A tryptophan, the only one in the target, sat near the start of its chain, between a pair of lysines and a run of greasy residues. The target was a lipoyl-binding domain-containing protein from Gracilibacillus, possibly just one domain of it, and the binder was an 89-residue minibinder.

Target sequence: MKKWIIMLMLTVLTLSACSSNNAEEGEEEERVATVEVTEVTKGDLQETRNFYARTMPNQTTPVIPQAAGEVDELEVENGEQVEEDDTLATIQTQRGNIDIDAPSDGVVSQLNAQAGSMVSTQDPLLVILDLDQLTIQLQVPDTQLSFFEEDETMTLSIDGNDHEATIEYIADATNDAGLFPVELSYDNQDTDYKAGITASVSVNETVAEDTLLVPTSAIIEENNEAYVFVTNDSQAKRVDVTIQAQQSETTAIETDDMAEGDQVITDGHLTITDNSDIQVAEEE

Starting binder: MKLVLTQIFTNEDGDTVEVDVYMDDSGTEADVILFFDLKDREESKEEIKEAVEQIIEQLQDAGVKSIQIVVFLKNKFGQYNFFMEKEVN

Predicted complex (target, then binder):
């Protein structure tokens, strides 16, 4: 039984994609196919992995009254900065008034009481947030742990602005999802970001080094084989390739039968075979 | 990656999920972050996975090929803790 009905408003995204969408009209005749080509390059292929988290306070300290009673006076309000031992409230108990003092420095949050409210020893009166530093907890697969080293810094993106964060802790064991928690600390004293906003870290891994690179659209996979078509004197020549790494727009390949600077067919190739006559589309 | 969509959904019980969608320029890669606020109700892994599957299916229907989904649950202090991740290529 579904608890959630999710319908994304993706029409804006499809309209953006449609502006780059071309009708493929190059496959008109059996004898000569019209194709589009791209030059083969040689280089490195990198994969970007993004890690997302919402920022957390460095510490959250619940302030629980030591006795039940009625709030006589509140000395603080939500959002107020306090220091350790500051009086937060006075509570009228059966034995007289007591003070509730801040156990730490920080910002008052989740204060819902007023003068006259009843408080107990079972529930926090408020919480104190340490927002001078923010904690960012990433979930990292074992294959990417090498990008993280304790006490090193990483670029942290918050609200589209780049910052430096320090790696404070790398877990020695995975969580239930099979990922290693990695904690970063960000000095928030000059930026005053709130806890609960989205932050990200990007890492780049070289997944193929010094290989031939072709557009992924040029790759044809059938019968457990991968191949491309290279142009040769107005004919398409099939070249079998080994895929080293494949991404949405670029694929790294290995083969002895082509080189950097060759022209591979990216469009119009689904109706041609080895040695088909072709002509390269001039526009589009 | 850029944030292209933020939507909030509410179930019959009044629980919410915020869905943030980040996409690359070509529209073929997406990172999706889910922030569940279950109002201190115990979560069910099946419930969360069904929501994730609905998102995956809709993105694939829109032509996205590589999808990463990260799920957070709101704790009693209002903070979002990691719950699960799923990748589809």
């Amino acid at each position: 039984m579904k608890k959630w009905i999710i319908m994304l408003m993706l029409t804006v995204l499809t309209l953006s994609a449609c502006s780059s969408n071309n009708a493929e009209e190059g496959e008109e005749e059996e004898r000569v196919a019209t194709v589009e080509v791209t030059e083969v390059t040689k280089g490195d292929l990198q994969e970007t992995r993004n890690f997302y988290a919402r920022t957390m306070p460095n510490q959250t300290t619940p302030v629980i009254p030591q006795a039940a009673g009625e709030v006589d006076e509140l000395e603080v309000e939500n959002g107020e900065q306090v220091e350790e031992d500051d009086t937060l409230a006075t509570i009228q108990t059966q034995r007289g008034n007591i003070d509730i003092d801040a156990p730490s420095d920080g910002v008052v949050s989740q204060l819902n009481a007023q003068a006259g409210s009843m408080v107990s020893t079972q529930d926090p009166l408020l919480v104190i947030l340490d927002l001078d530093q923010l904690t960012i907890q990433l979930q990292v697969p074992d294959t990417q742990l090498s990008f993280f080293e304790e006490d090193e810094t990483m670029t942290l993106s918050i609200d589209g602005n780049d910052h430096e964060a320090t790696i404070e802790y790398i877990a020695d064991a995975t969580n239930d999802a099979g990922l290693f928690p990695v904690e970063l600390s960000y000095d928030n004293q000059d930026t005053d970001y709130k806890a609960g906003i989205t932050a990200s870290v990007s890492v780049n891994e070289t997944v193929a080094e010094d290989t031939l690179l072709v557009p992924t659209s040029a790759i044809i996979e059938e019968n457990n084989e991968a191949y491309v078509f290279v142009t040769n004197d107005s004919q398409a020549k099939r070249v079998d390739v080994t895929i080293q790494a494949q991404q949405s727009e670029t694929t790294a390949i290995e083969t002895d039968d082509m080189a950097e600077g060759d022209q591979v067919i990216t469009d119009g190739h689904l109706t041609i075979t080895d040695n088909s006559d072709i002509q390269v589309a001039e526009e589009e | 990656m850029k944030l292209v969509l933020t939507q909030i959904f509410t179930n019959e019980d009044g629980d919410t999920v915020e869905v943030d969608v980040y996409m690359d320029d070509s529209g073929t890669e997406a990172d999706v972050i889910l922030f569940f606020d279950l109002k201190d109700r115990e979560e069910s892994k099946e419930e969360i996975k069904e929501a994730v599957e609905q998102i995956i299916e809709q993105l694939q229907d829109a032509g996205v090929k590589s999808i990463q989904i990260v799920v957070f649950l709101k704790n009693k202090f209002g903070q979002y803790n990691f719950f699960m991740e799923k990748e589809v290529n």

All structures and outcomes were computed rather than measured, with each effect inferred by comparing modelled interfaces.

That tryptophan, W4, belonged to a loop segment of the target that lay against the binder's first strand and first helix. Elsewhere, the binder's sheet met a target strand bearing R49, Y52 and R54. Each variant was built on, and compared with, the best design so far, called the reference.

With I33L, E50D and L73Y in place, predicted binding was much stronger than for the starting design. On the binder's third strand, L33 rested against target Y52 as isoleucine had. Helix position 50 went from grazing the target's M1 and K2 to grazing W4, and position 73 made no lasting contact either way. Other contacts shifted: binder D20 gained a salt bridge to target R54, binder R41 no longer sat near the like-charged target K3, and binder E47 traded the target's K3 and W4 for K2. Better charge pairing may have helped, though no single replacement could be credited. All three were carried forward in the new reference.

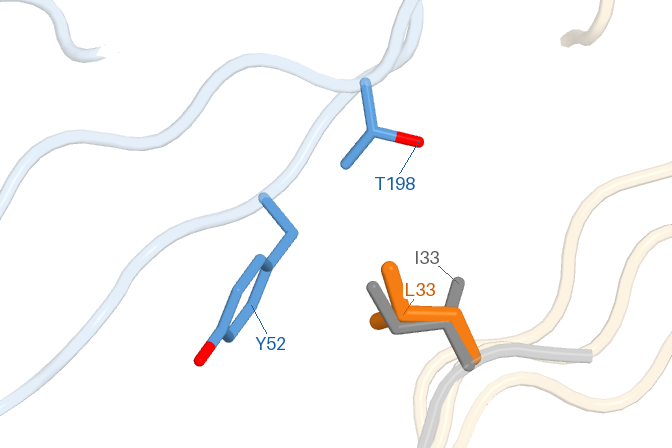
I33L is shown near target Y52 and T198, with the old side chain gray, the new one orange and target residues blue. The close-ups each come from a single predicted structure, whose polar contacts are dashed; the text goes by what most predictions agree on, which may be fewer bonds.

For Q7E, Y80I and E85T, the predicted call was worse, and the reference stayed. Q7, on the binder's first strand, had hydrogen-bonded to the backbone of target M7 and M9. Glutamate, which lacks the amide's hydrogen donor, kept only the bond to M9. On the fifth strand, I80 still touched target R54, but T85 gave up the salt bridge to target R49. Binder D20 also lost its bridge to R54, so weaker polar pairing was a plausible cause.

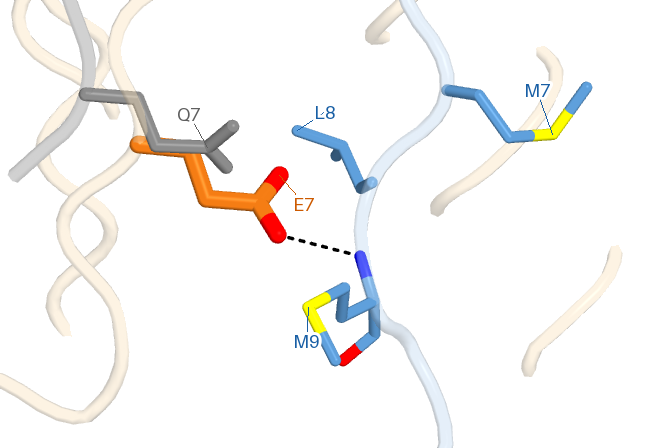
Q7E is shown with target M7, L8 and M9.

D20E with Q79F appeared, in the model, to improve binding. The longer acid on the binder's second strand kept the salt bridge to target R54 and added a hydrogen bond to target T198. On the fifth strand, Q79 had touched the target's M56 and P57 and hydrogen-bonded to T60, whereas F79 lay against P57, L129 and A195, a nonpolar patch suited to a ring. Either change could have supplied the gain, and this variant became the reference.

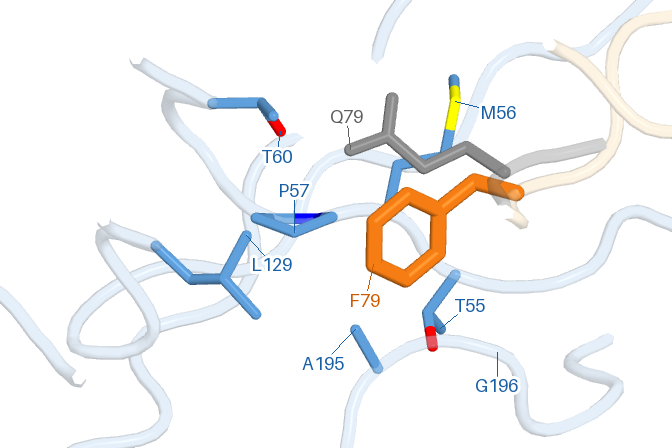
Q79F is shown with target T55, M56, P57, T60, L129, A195 and G196.

The variant with F9Y, F77L and F79P had a far lower predicted affinity than the reference. Binder Y9 gained a hydrogen bond to the backbone of target M7 but left target L8. In a binder loop, F77 had covered the target's T60, P62 and V127 and made a backbone hydrogen bond to Q110; leucine held none of these. P79, a poor strand former, reached only target M56. Losing the packing of both rings probably outweighed the new bond.

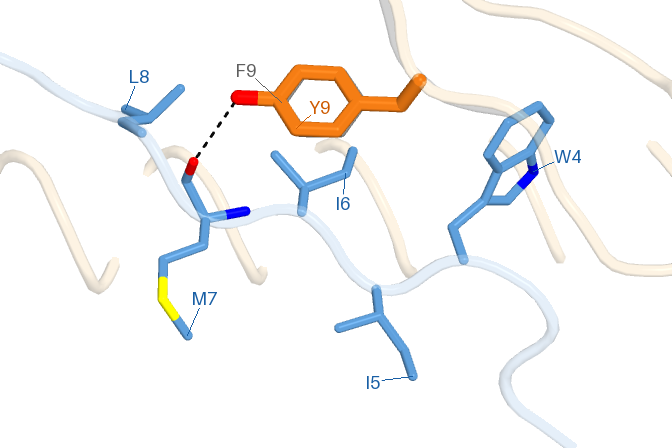
F9Y is shown with target W4, I5, I6, M7 and L8.

With L5I and L33F in place, binding was predicted to be far weaker, and the model could not place the binder reliably. L5, on the first strand, had packed against target L8 and M9, and L33 against target Y52. Different branching at position 5 or extra bulk at 33 might have spoiled the fit, but there were no trustworthy new contacts to check.

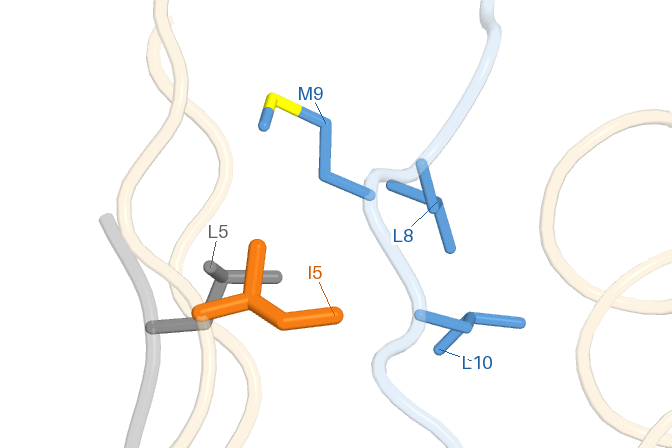
L5I is shown with target L8, M9 and L10.

For E43N and F77Y, the computed call was no real difference, so the reference was kept. Binder loop position 43 had no persistent contact before or after. Y77 lost target P62 but retained T60, V127 and the backbone bond to Q110, suggesting that either aromatic ring could serve there.

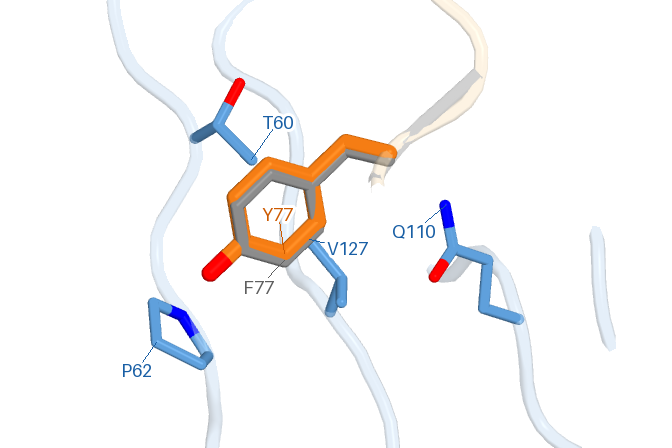
F77Y is shown with target T60, P62, Q110 and V127.

Q7D, D31K and Q58R together appeared to impair predicted binding severely. The binder's pose shifted. Its short D7 lost the backbone bonds to target M7 and M9 and merely brushed T11. On the third strand, K31 still touched target Y52 but lacked the aspartate's hydrogen bonds to N50 and Y52. On the helix, R58 exchanged bonds to the backbone of target I6 and L8 for packing on M9, V12 and L13. The lost hydrogen bonds may have been what held the chains in register.

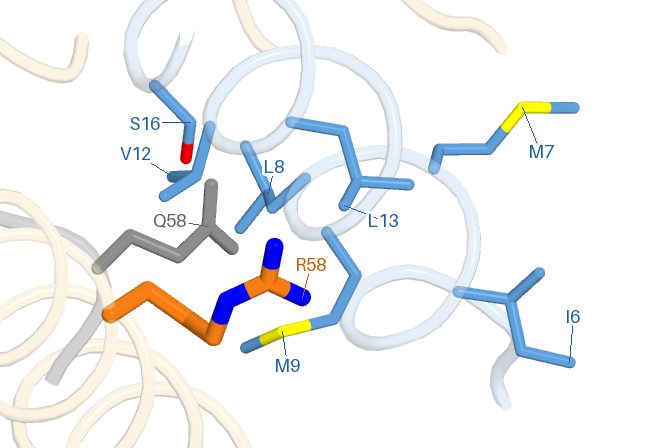
Q58R is shown with target I6, M7, L8, M9, V12, L13 and S16.

The modelled affinity of the N11R, L33F and F79L variant was far lower, and its position on the target was uncertain. Binder N11 had touched target W4, so arginine there might have been repelled by the neighboring lysines. F79L removed the ring from the patch around target L129. L33F had now featured twice in a steep decline, though never alone.

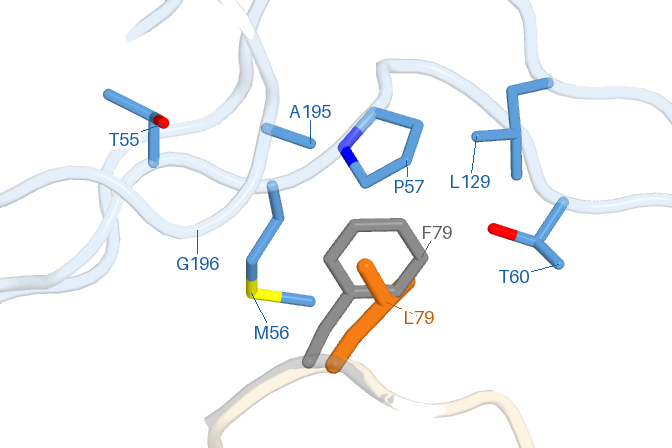
F79L is shown with target T55, M56, P57, T60, L129, A195 and G196.

With N11F, Q58L and F77K in place, computed binding was much weaker. Binder F11 kept target W4 and added K2, but L58 could not reproduce the glutamine's hydrogen bonds, and K77 came away from the patch around target V127. The pose moved, and binder Q7 lost its bonds to the target backbone too. A little extra packing apparently did not compensate.

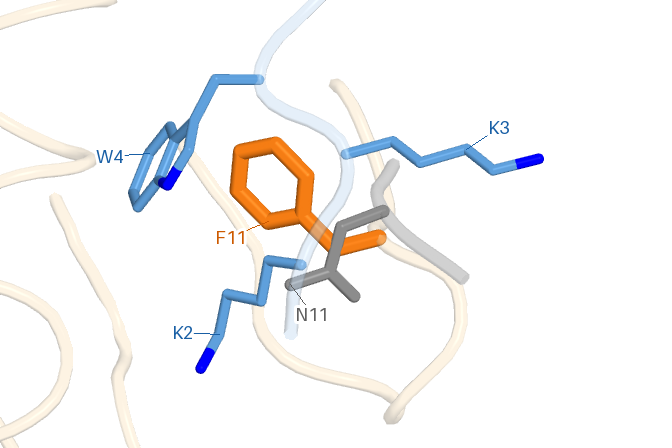
N11F is shown with target K2, K3 and W4.

For E18Q and M23L, both on the second strand, the predicted call was far worse. L23 met target L13 as methionine had, while neutral Q18 lost the salt bridge and only skimmed target R54. Binder Y22 also left target Y52. The missing charge was the likeliest explanation, although it was not tested separately.

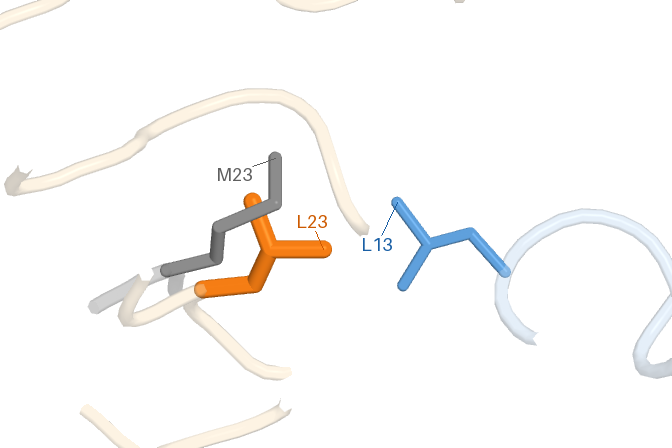
M23L is shown with target L13.

D31N with F36A appeared to impair modelled binding. Binder N31 stayed against target Y52 but, despite its similar shape, lost the hydrogen bonds to N50 and Y52, hinting that these depended on a carboxylate. A36, also on the third strand, was too small to reach target W4 as the ring had, though binder I48 picked up a contact there.

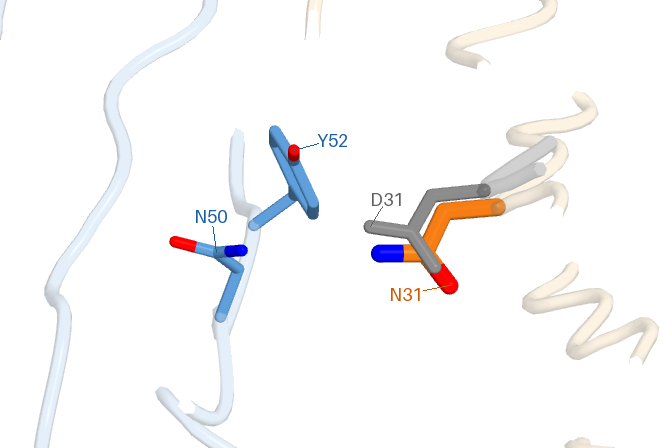
D31N is shown with target N50 and Y52.

Affinity was predicted to be far lower for the F35Y and E47D variant. On the third strand, Y35 kept its packing on target R54 and added hydrogen bonds to R54 and T198, while the shortened helix acid moved from target K2 to K3. These contacts did not explain the decline.

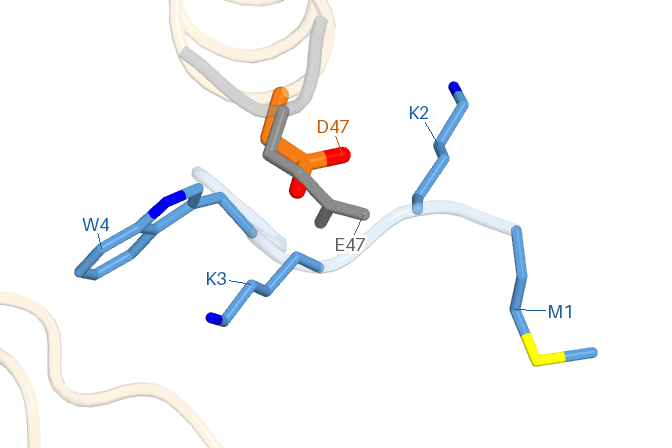
E47D is shown with target M1, K2, K3 and W4.

With E20Y and R41F in place, predicted binding was far weaker. Binder Y20 could hydrogen-bond to target R54, but the salt bridge and the bond to target T198 were gone. Loop position 41 stayed clear of the target with either side chain. As with E18Q, the result suggested that the target's arginine preferred a charged partner.

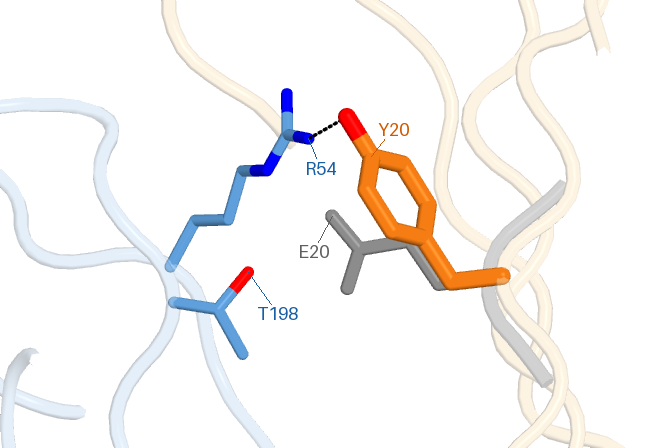
E20Y is shown with target R54 and T198.

For F35P and Q68S, the computed call was far worse, with no dependable binding arrangement. Proline removed the binder ring that had lain against target R54 and may have disrupted the third strand. On the fourth strand, serine was probably too short to replace Q68's hydrogen bonds to target R49 and the backbone of N50.

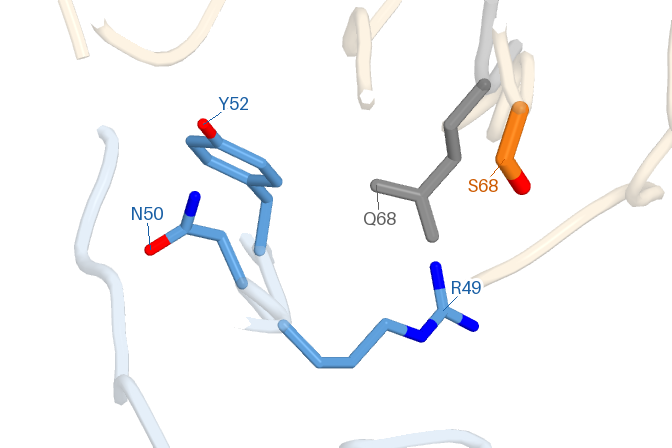
Q68S is shown with target R49, N50 and Y52, the variant laid onto the earlier design's pose.

D31Y with F79L appeared to impair predicted binding greatly, and the model did not settle on a credible complex. Tyrosine put a bulky ring where the binder's small acid had bonded to target N50 and Y52. Leucine may have covered the patch around target L129 less well than phenylalanine, but the two effects could not be separated.

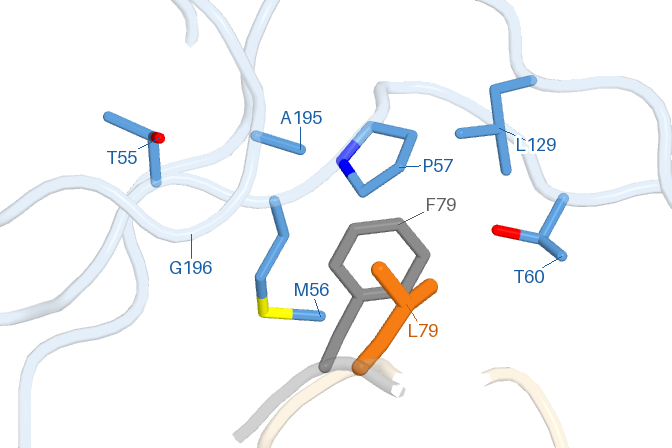
F79L is shown with target T55, M56, P57, T60, L129, A195 and G196.

The F9I and D15S variant had about the same expected affinity as the reference, which was retained. Binder I9 kept target I6 but lost M7 and L8. On the second strand, S15 still touched target W4 but lost the salt bridge to K2. Binder E47 gained packing and a hydrogen bond with W4, which may have offset those losses.

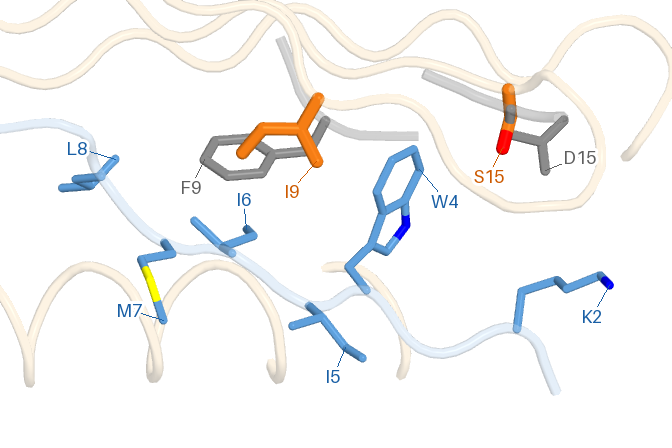
F9I and D15S are shown with target K2, W4, I5, I6, M7 and L8.

With D15E, L59F and N81F in place, modelled binding was weaker. Binder E15 switched its salt bridge from target K2 to K3, helix residue F59 added target L10 to L8, and F81 turned a glancing contact with target M56 into packing. However, binder Q7 lost its bond to target M7, the helix lost contacts with target W4 and I6, and binder R41 again neared target K3. The larger side chains may have unsettled the existing fit.

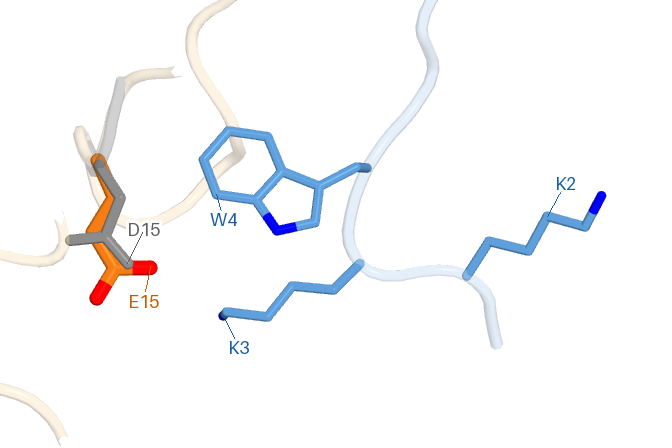
D15E is shown with target K2, K3 and W4.

The best design overall was the third variant, carrying D20E, I33L, E50D, L73Y and Q79F. Its interface was modelled with confidence, and its predicted binding was far better than that of the starting design.

Final binder: MKLVLTQIFTNEDGDTVEVEVYMDDSGTEADVLLFFDLKDREESKEEIKDAVEQIIEQLQDAGVKSIQIVVFYKNKFGFYNFFMEKEVN

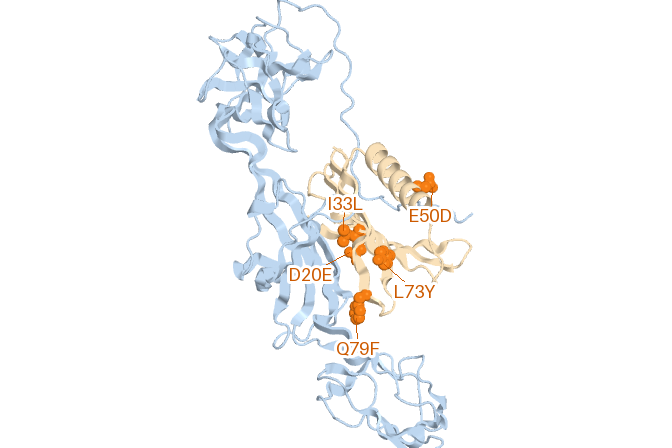
The whole final complex is shown with the target pale blue, the binder pale orange and side chains that differ from the start as orange spheres.

Since replacements always came in groups, the preferences at each position remained inferences. Along the target's strand, the predictions favored binder acids: glutamates at 18 and 20 for R54, glutamate at 85 for R49, and aspartate at 31 for N50 and Y52. They also favored leucine at binder position 33 against target Y52, phenylalanine at 35 against target R54, phenylalanine or tyrosine at 77 over target V127, and phenylalanine at 79 against target P57, L129 and A195. Along the target's opening segment, they favored binder glutamines at 7 and 58 to bond with the backbone, with nonpolar side chains such as the binder's L5 and F36 against the target's L8 and W4. Binder positions 9, 15 and 43 seemed more forgiving.

The changes the predictions argued against were removing those acids or glutamines, putting phenylalanine at 33, giving up the rings at 77 and 79, and placing proline in the binder's strands. Extra hydrogen bonds or bulk did not by themselves assure better predicted binding.